Interviewer: What surface of the target does this binder cover?

Designer: A largely helical patch on cytidylate kinase from Staphylothermus marinus, where hydrophobic side chains lie among histidines and charged residues. All structures and binding effects here are computed estimates, which experiments would have to confirm.

Interviewer: The target sequence is: MVVIVISGPPGGGKTTQARRVAEYFSLRYYSAGMIFREIARSRGLSLEELSIIAANDPSIDIEIDKRTYEEALKGNVVLDGHLTAWIVSNIADIKIYVTAPLHIRIKRIAERDNIDLNKAMHETIIREYVQKKRFMEYYGIDIDDLSIFDLVINTEKLSVEKTFNIIREFIEKFLKE

The starting minibinder is: EDDDYEEFLEILERVIDYFDNPDLIEYLFKLFEENPPETLELFKGMSPEEIVEVVKEAIESEQ

This is the structural model for those sequences.
Amino acid sequence: MVVIVISGPPGGGKTTQARRVAEYFSLRYYSAGMIFREIARSRGLSLEELSIIAANDPSIDIEIDKRTYEEALKGNVVLDGHLTAWIVSNIADIKIYVTAPLHIRIKRIAERDNIDLNKAMHETIIREYVQKKRFMEYYGIDIDDLSIFDLVINTEKLSVEKTFNIIREFIEKFLKE
Amino acid sequence: EDDDYEEFLEILERVIDYFDNPDLIEYLFKLFEENPPETLELFKGMSPEEIVEVVKEAIESEQ
């Protein structure tokens, strides 16, 4: 019944690590992105259409948070999402934050999505601003306060492999012998 | 160009918590996109509070 949450801002490397952890420990994998796509599909909307609605309708974010919590209650799961650890903090066994400096993350996002650096910067800054304000307004949570996390990793100077090895060892020690 | 983007990001990281709405952020991006060196020089040495005031005054003067 283990619940592992891997959170962190876009471009920090969390999704790569979450998938590898789920595979290595033979756990289910669920992400906020998967839930978002499921909602879009159920409503017959494209991802772009749902994104526009979600920007103006807090009920979409609330539904994502609810489904995320339901997945956590099922156990034996790795949850992947920027802010997921706060949503499920009372039932998660292990909470890991994977991040990198903002300028590194924006470069990674621009390369990944094949978009202009200025566009990646603008979209990232606005998204993170709105998410931070939403969490403070709805939950009274300061997402810059990382004290809930059991492990925080800055990936700027680490390879994907080194980051995974650190996370794997931490989880193994947490799960005992 | 890369140095300009990184310097702008440093400014944004210092100030973003002091903005109370996204219009201020959009205006700052508008200034940077129009003239990156001039925008960076304008805010050089300013505190986050000073930058917020300059941006607010600029927006108000355009209305």

The binder has 63 residues, so any residue numbered above 100 is the target's. What does D2Y do in the binder's first helix?

Designer: Asp2 has no stable target partner, and predicted affinity is essentially unchanged. The tyrosine reaches Leu117 and hydrogen-bonds to Lys107, without evident benefit. The starting design remains the parent, meaning the best design so far.

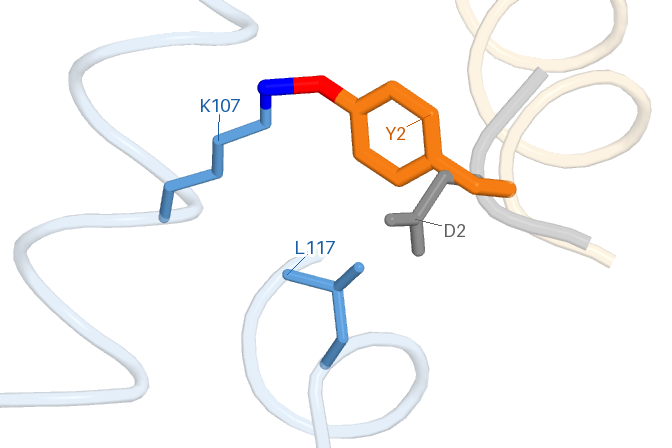
D2Y beside Lys107 and Leu117, with the old side chain gray, the new one orange and target residues blue. In every panel, a dashed line is a polar contact in that particular model; a bond that most other predictions lack is treated as absent in the text.

Interviewer: And E33V, in the second helix?

Designer: Glu33 also lacks a lasting contact. No real change in affinity is expected, perhaps because valine only grazes Asn118.

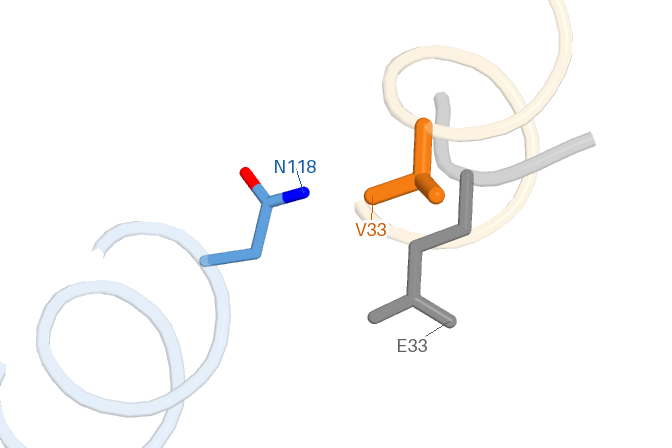
E33V near target Asn118.

Interviewer: What about Y5F/V-for-glutamate at 6 and its neighbours, that is, Y5F/E6V/L9S/E10R?

Designer: In the first helix, Tyr5 touches Leu117 and Met121, Glu6 forms a salt bridge with Lys107, and Leu9 meets Leu102, His103, Ile106 and Met121. Glu10 has no regular partner. Predicted affinity rises, and this candidate becomes the parent.

Phe5 keeps the tyrosine's partners and adds His103, Ile106 and Lys107. Val6 rests on His103, Ser9 meets Leu102 and His103, and Arg10 brushes His103. Binder Glu13 gains a hydrogen bond to the Leu102 backbone. Shrinking residue 9 may let the ring settle in, though no substitution can be credited separately.

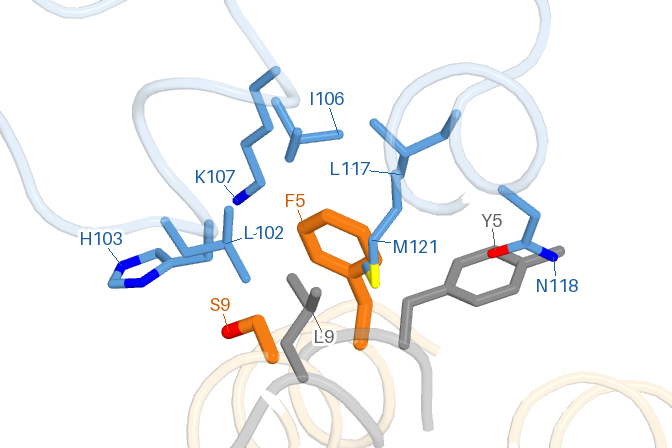
Y5F and L9S among target Leu102, His103, Ile106, Lys107, Leu117 and Met121.

Interviewer: How does D2Y/F29I fare?

Designer: Asp2 is unengaged, while Phe29, in the second helix, lies against Met121, His122 and Ile125. Predicted affinity holds level. Tyr2 meets Lys107 and Ile29 keeps only His122, but new contacts from binder Glu26, Phe32 and Glu33 may compensate.

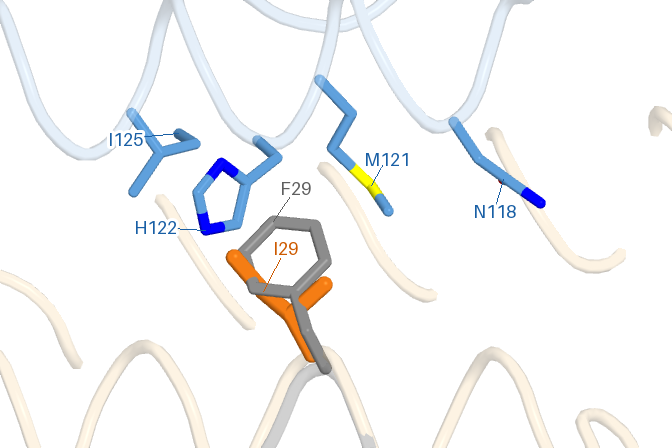
F29I beside target Met121, His122 and Ile125.

Interviewer: And D17G/A58L?

Designer: Asp17, in the first helix, forms a salt bridge with Lys132 but sits near the similarly negative Asp144. Ala58, in the fourth, makes no sustained contact. The pair gives a predicted gain and is carried forward. Gly17 skims Lys132 and Lys133, Leu58 stays unengaged, and binder Ile16 adds Glu128. Relief of charge repulsion may outweigh the lost bridge.

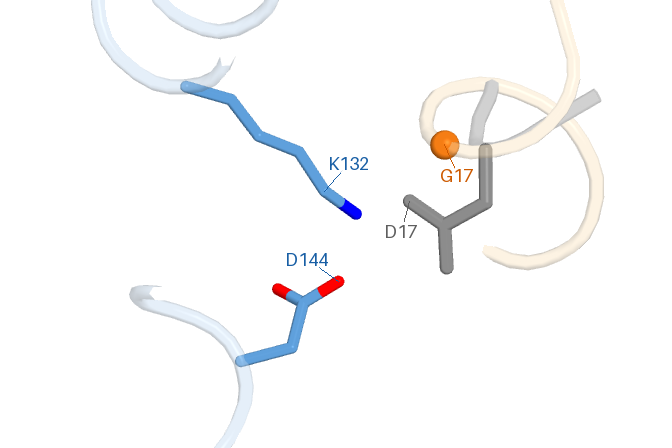
D17G with target Lys132 and Asp144.

Interviewer: What happens with D4Y/V6I/I16V/F29I?

Designer: Asp4 has no stable partner, Val6 touches His103, Ile16 spans Ile125, Glu128 and Tyr129, and Phe29 covers Met121, His122 and Ile125. Predicted affinity falls. Tyr4 adds no contact and Ile6 keeps His103, while Val16 loses Glu128 and Ile29 retains only His122. Thinner packing is plausible, but the causes cannot be separated here.

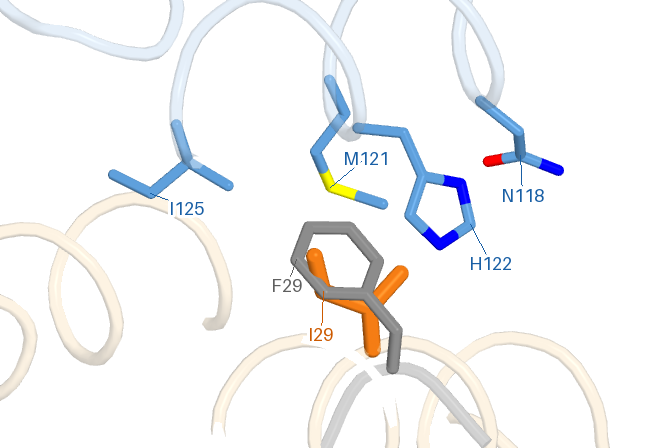
F29I with target Asn118, Met121, His122 and Ile125.

Interviewer: And I16V/I25V?

Designer: Both isoleucines touch Ile125 and Tyr129; Ile16 also meets Glu128, and Ile25, in the second helix, Ile126. This candidate is expected to reduce affinity. Val16 keeps only Tyr129, and Val25 loses that ring. Each valine is one carbon smaller, which probably loosens the hydrophobic fit.

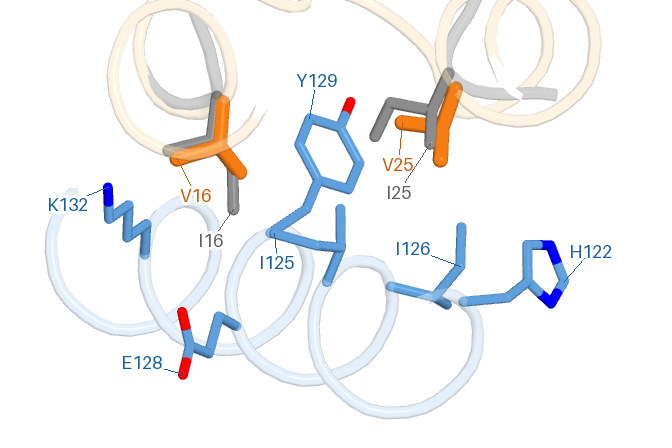
I16V/I25V around target Ile125, Ile126, Glu128 and Tyr129.

Interviewer: What about N21S, in the loop between those helices?

Designer: Asn21 hydrogen-bonds to Tyr129 through its backbone. Predicted affinity stays about the same. Serine keeps the bond, presumably because it needs no particular side chain.

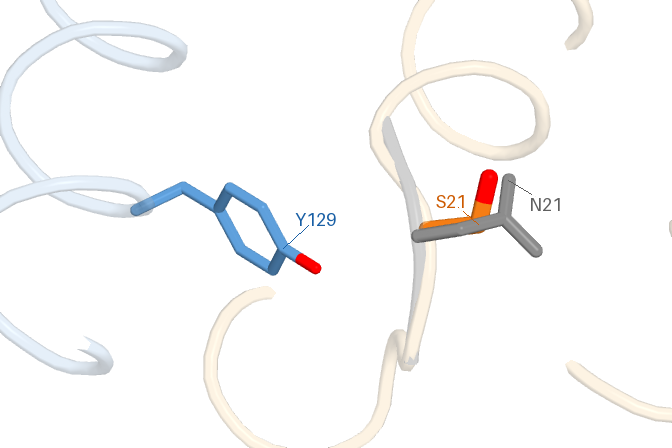
N21S next to target Tyr129.

Interviewer: What does E13I/F29L do?

Designer: Glu13 leans on Leu102 and hydrogen-bonds to its backbone, while Phe29 meets Met121, His122 and Ile125. The result is a predicted loss. Ile13 still touches Leu102, but its side chain cannot hydrogen-bond, and Leu29 gives up Ile125. Either could contribute.

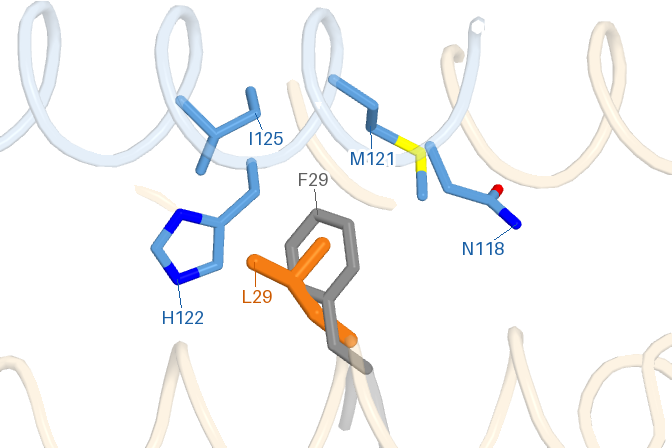
F29L beside target Met121, His122 and Ile125.

Interviewer: And F29M alone?

Designer: It replaces the same ring over Met121, His122 and Ile125, with no clear shift in predicted affinity. Methionine touches His122 and Ile126, suggesting that a flexible hydrophobic chain can find a comparable fit. The parent keeps phenylalanine.

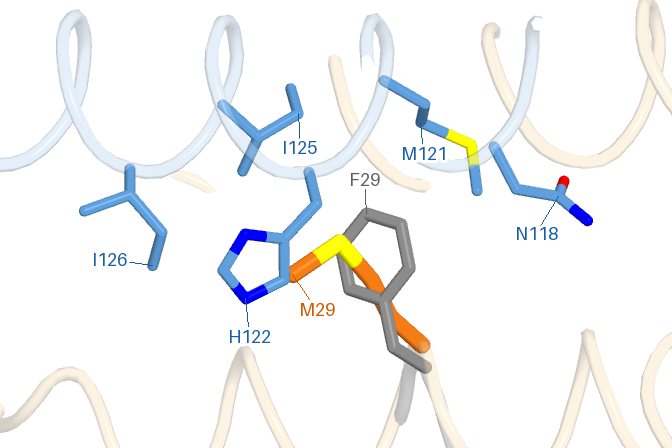
F29M near target Met121, His122, Ile125 and Ile126.

Interviewer: How about I16V by itself?

Designer: Ile16 lies across Ile125, Glu128 and Tyr129, and predicted affinity falls on shortening it. Valine keeps Tyr129 and picks up Lys132 but loses the other two. This isolates position 16, where isoleucine's extra reach seems to matter.

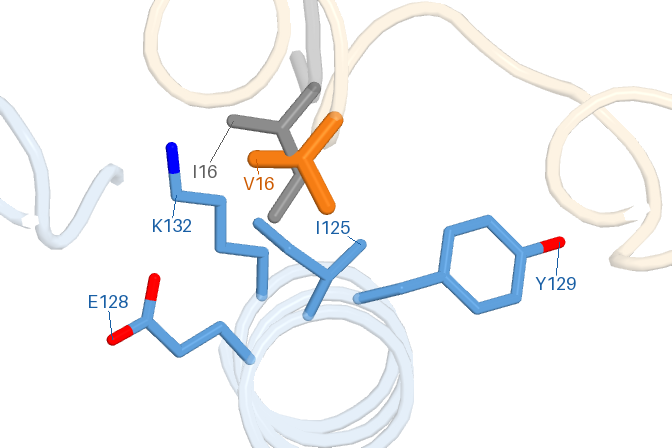
I16V among target Ile125, Glu128, Tyr129 and Lys132.

Interviewer: And V6I/F29I?

Designer: Val6 touches His103, and Phe29 touches Met121, His122 and Ile125. A predicted loss follows. Ile6 keeps His103 and Ile29 only His122, while binder Glu26 stops nestling against His122. Looser packing there might contribute, but the contacts do not settle which substitution is responsible.

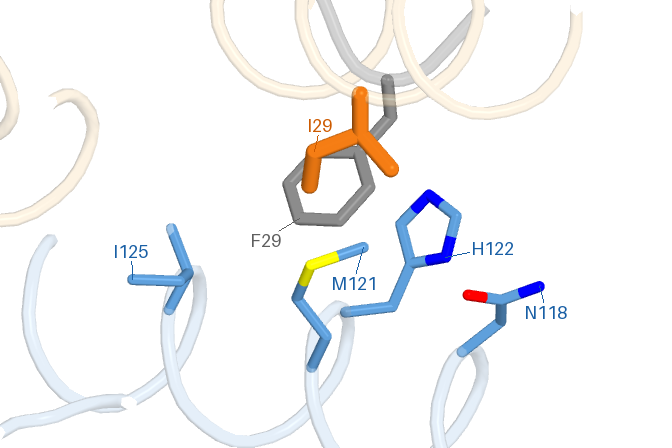
F29I near target Met121, His122 and Ile125.

Interviewer: What comes of L12I/I25M?

Designer: Leu12, in the first helix, sits against Met121 and Ile125, and Ile25 against Ile125, Ile126 and Tyr129. Predicted affinity falls sharply. Ile12 trades Met121 for Leu102, Met25 keeps the same partners, and binder Ile16 loses Ile125. Altered branching may disturb a close fit, although the contacts hardly explain so large an effect.

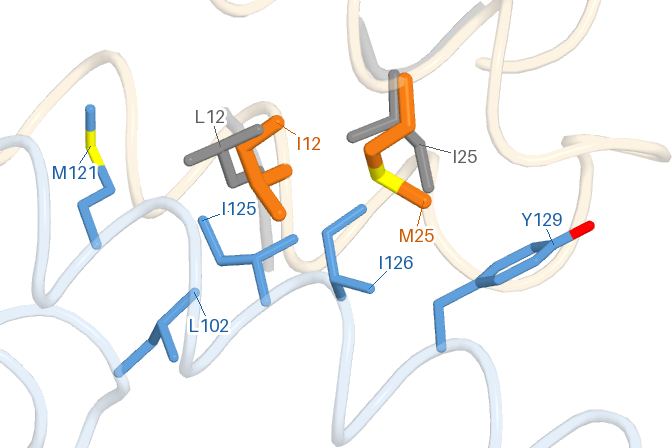
L12I/I25M with target Leu102, Met121, Ile125, Ile126 and Tyr129.

Interviewer: And N21S/F29I?

Designer: Asn21 has its backbone bond to Tyr129, and Phe29 covers Met121, His122 and Ile125. Affinity is expected to stay much the same. Ser21 preserves the bond, and Ile29 holds only His122. Binder Phe32 reaches Met121 and Glu26 reaches Ile126, possibly making up the difference.

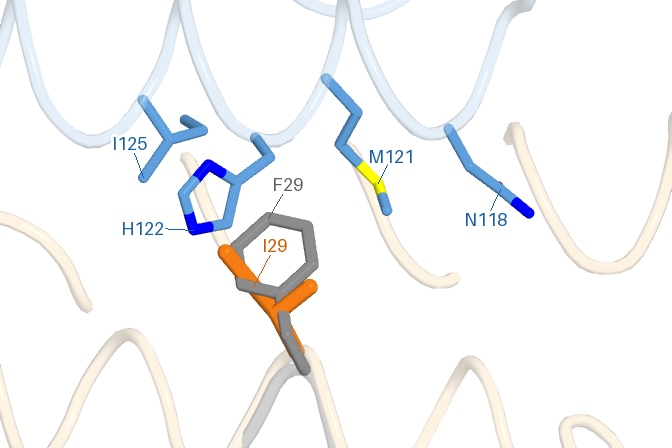
F29I alongside target Met121, His122 and Ile125.

Interviewer: What about G17D, restoring the aspartate?

Designer: Gly17 only brushes Lys132 and Lys133. The reversal is expected to reduce affinity. Asp17 regains the Lys132 salt bridge, but also its proximity to Asp144. Since Leu58 stays, this isolates a preference for glycine over aspartate, perhaps through charge repulsion or backbone freedom.

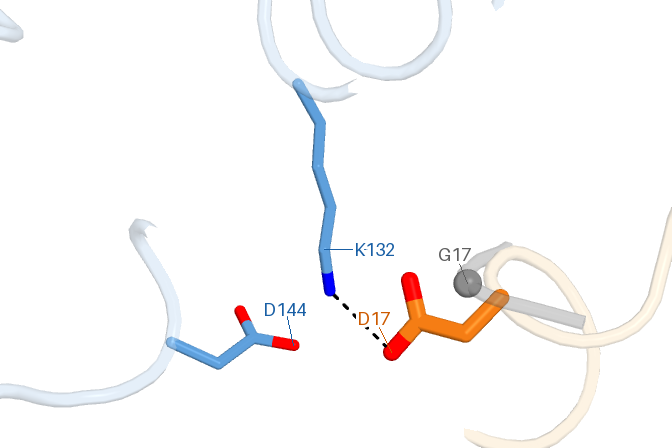
G17D with target Lys132 and Asp144.

Interviewer: And D2Y on the current parent?

Designer: Asp2 still has no stable partner. There is a slight predicted gain, making this candidate the parent. Tyr2 rests against Leu117, which may extend the hydrophobic cover. That contact brings no benefit in the starting design, so the effect appears to depend on context.

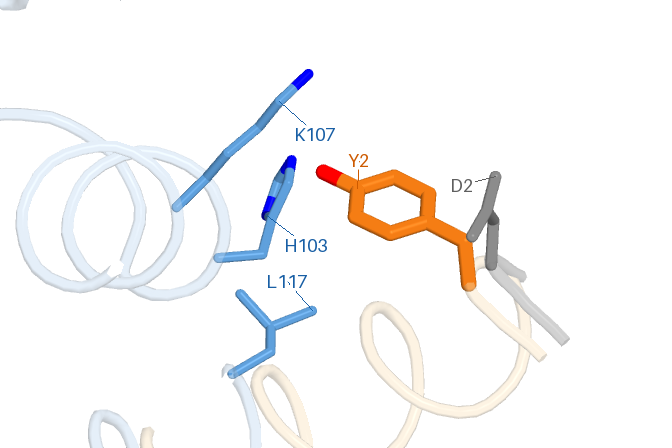
D2Y near target His103, Lys107 and Leu117.

Interviewer: How does F29I/E33V compare?

Designer: Phe29 meets Met121, His122 and Ile125, while Glu33 is unengaged. Predicted affinity is about level, so the parent stands. Ile29 keeps His122 and Ile125, and Val33 meets Asn118, perhaps offsetting the lost Met121 contact.

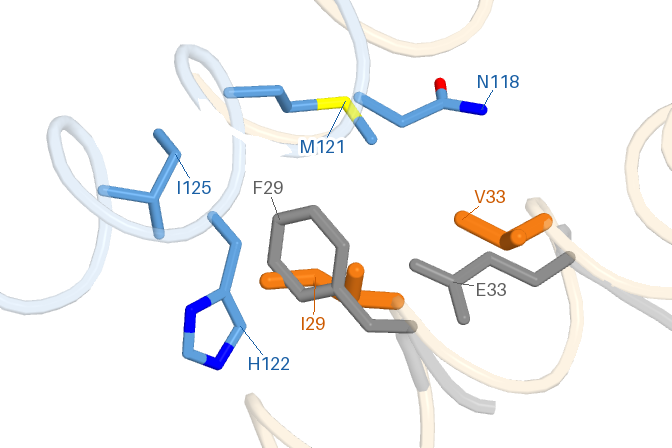
F29I/E33V beside target Asn118, Met121, His122 and Ile125.

Interviewer: Which design is best overall?

Designer: The one carrying D2Y/Y5F/E6V/L9S/E10R/D17G/A58L. Its predicted binding is far better than the starting design's, with moderate confidence in the modelled interface.

Its sequence is: EYDDFVEFSRILERVIGYFDNPDLIEYLFKLFEENPPETLELFKGMSPEEIVEVVKELIESEQ

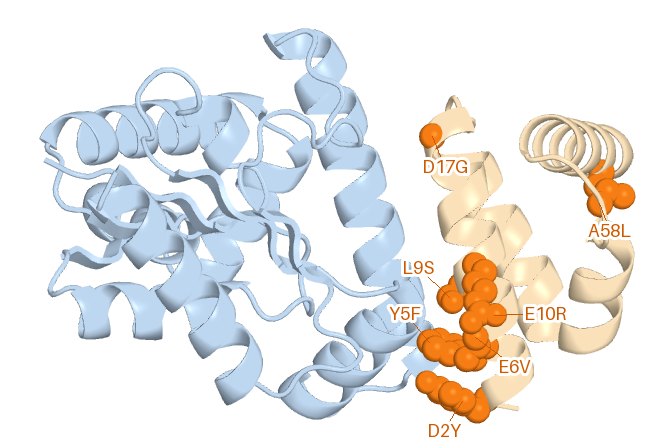
The final complex, with the target pale blue, the binder pale orange and side chains that differ from the start as orange spheres.

Interviewer: So what does this target want from a binder?

Designer: The predictions favor closely fitted hydrophobic side chains over target Met121, Ile125, Ile126 and Tyr129, supplied by binder Phe8, Leu12, Ile16 and Ile25. Around target Leu102 and His103, they favor Phe5, Val6 and a small Ser9, judged as a group with Arg10, while Glu13 supplies a hydrogen bond. Tyr2 adds a little at Leu117, and the binder's loop holds Tyr129 through backbone bonds.

Position 29 accepts phenylalanine or methionine against His122, and isoleucine in some combinations, though in neither that includes V6I. The predictions argue against shortening Ile16, against E13I/F29L and especially against L12I/I25M. At position 17 they favor glycine over an aspartate near target Asp144, even at the cost of a salt bridge.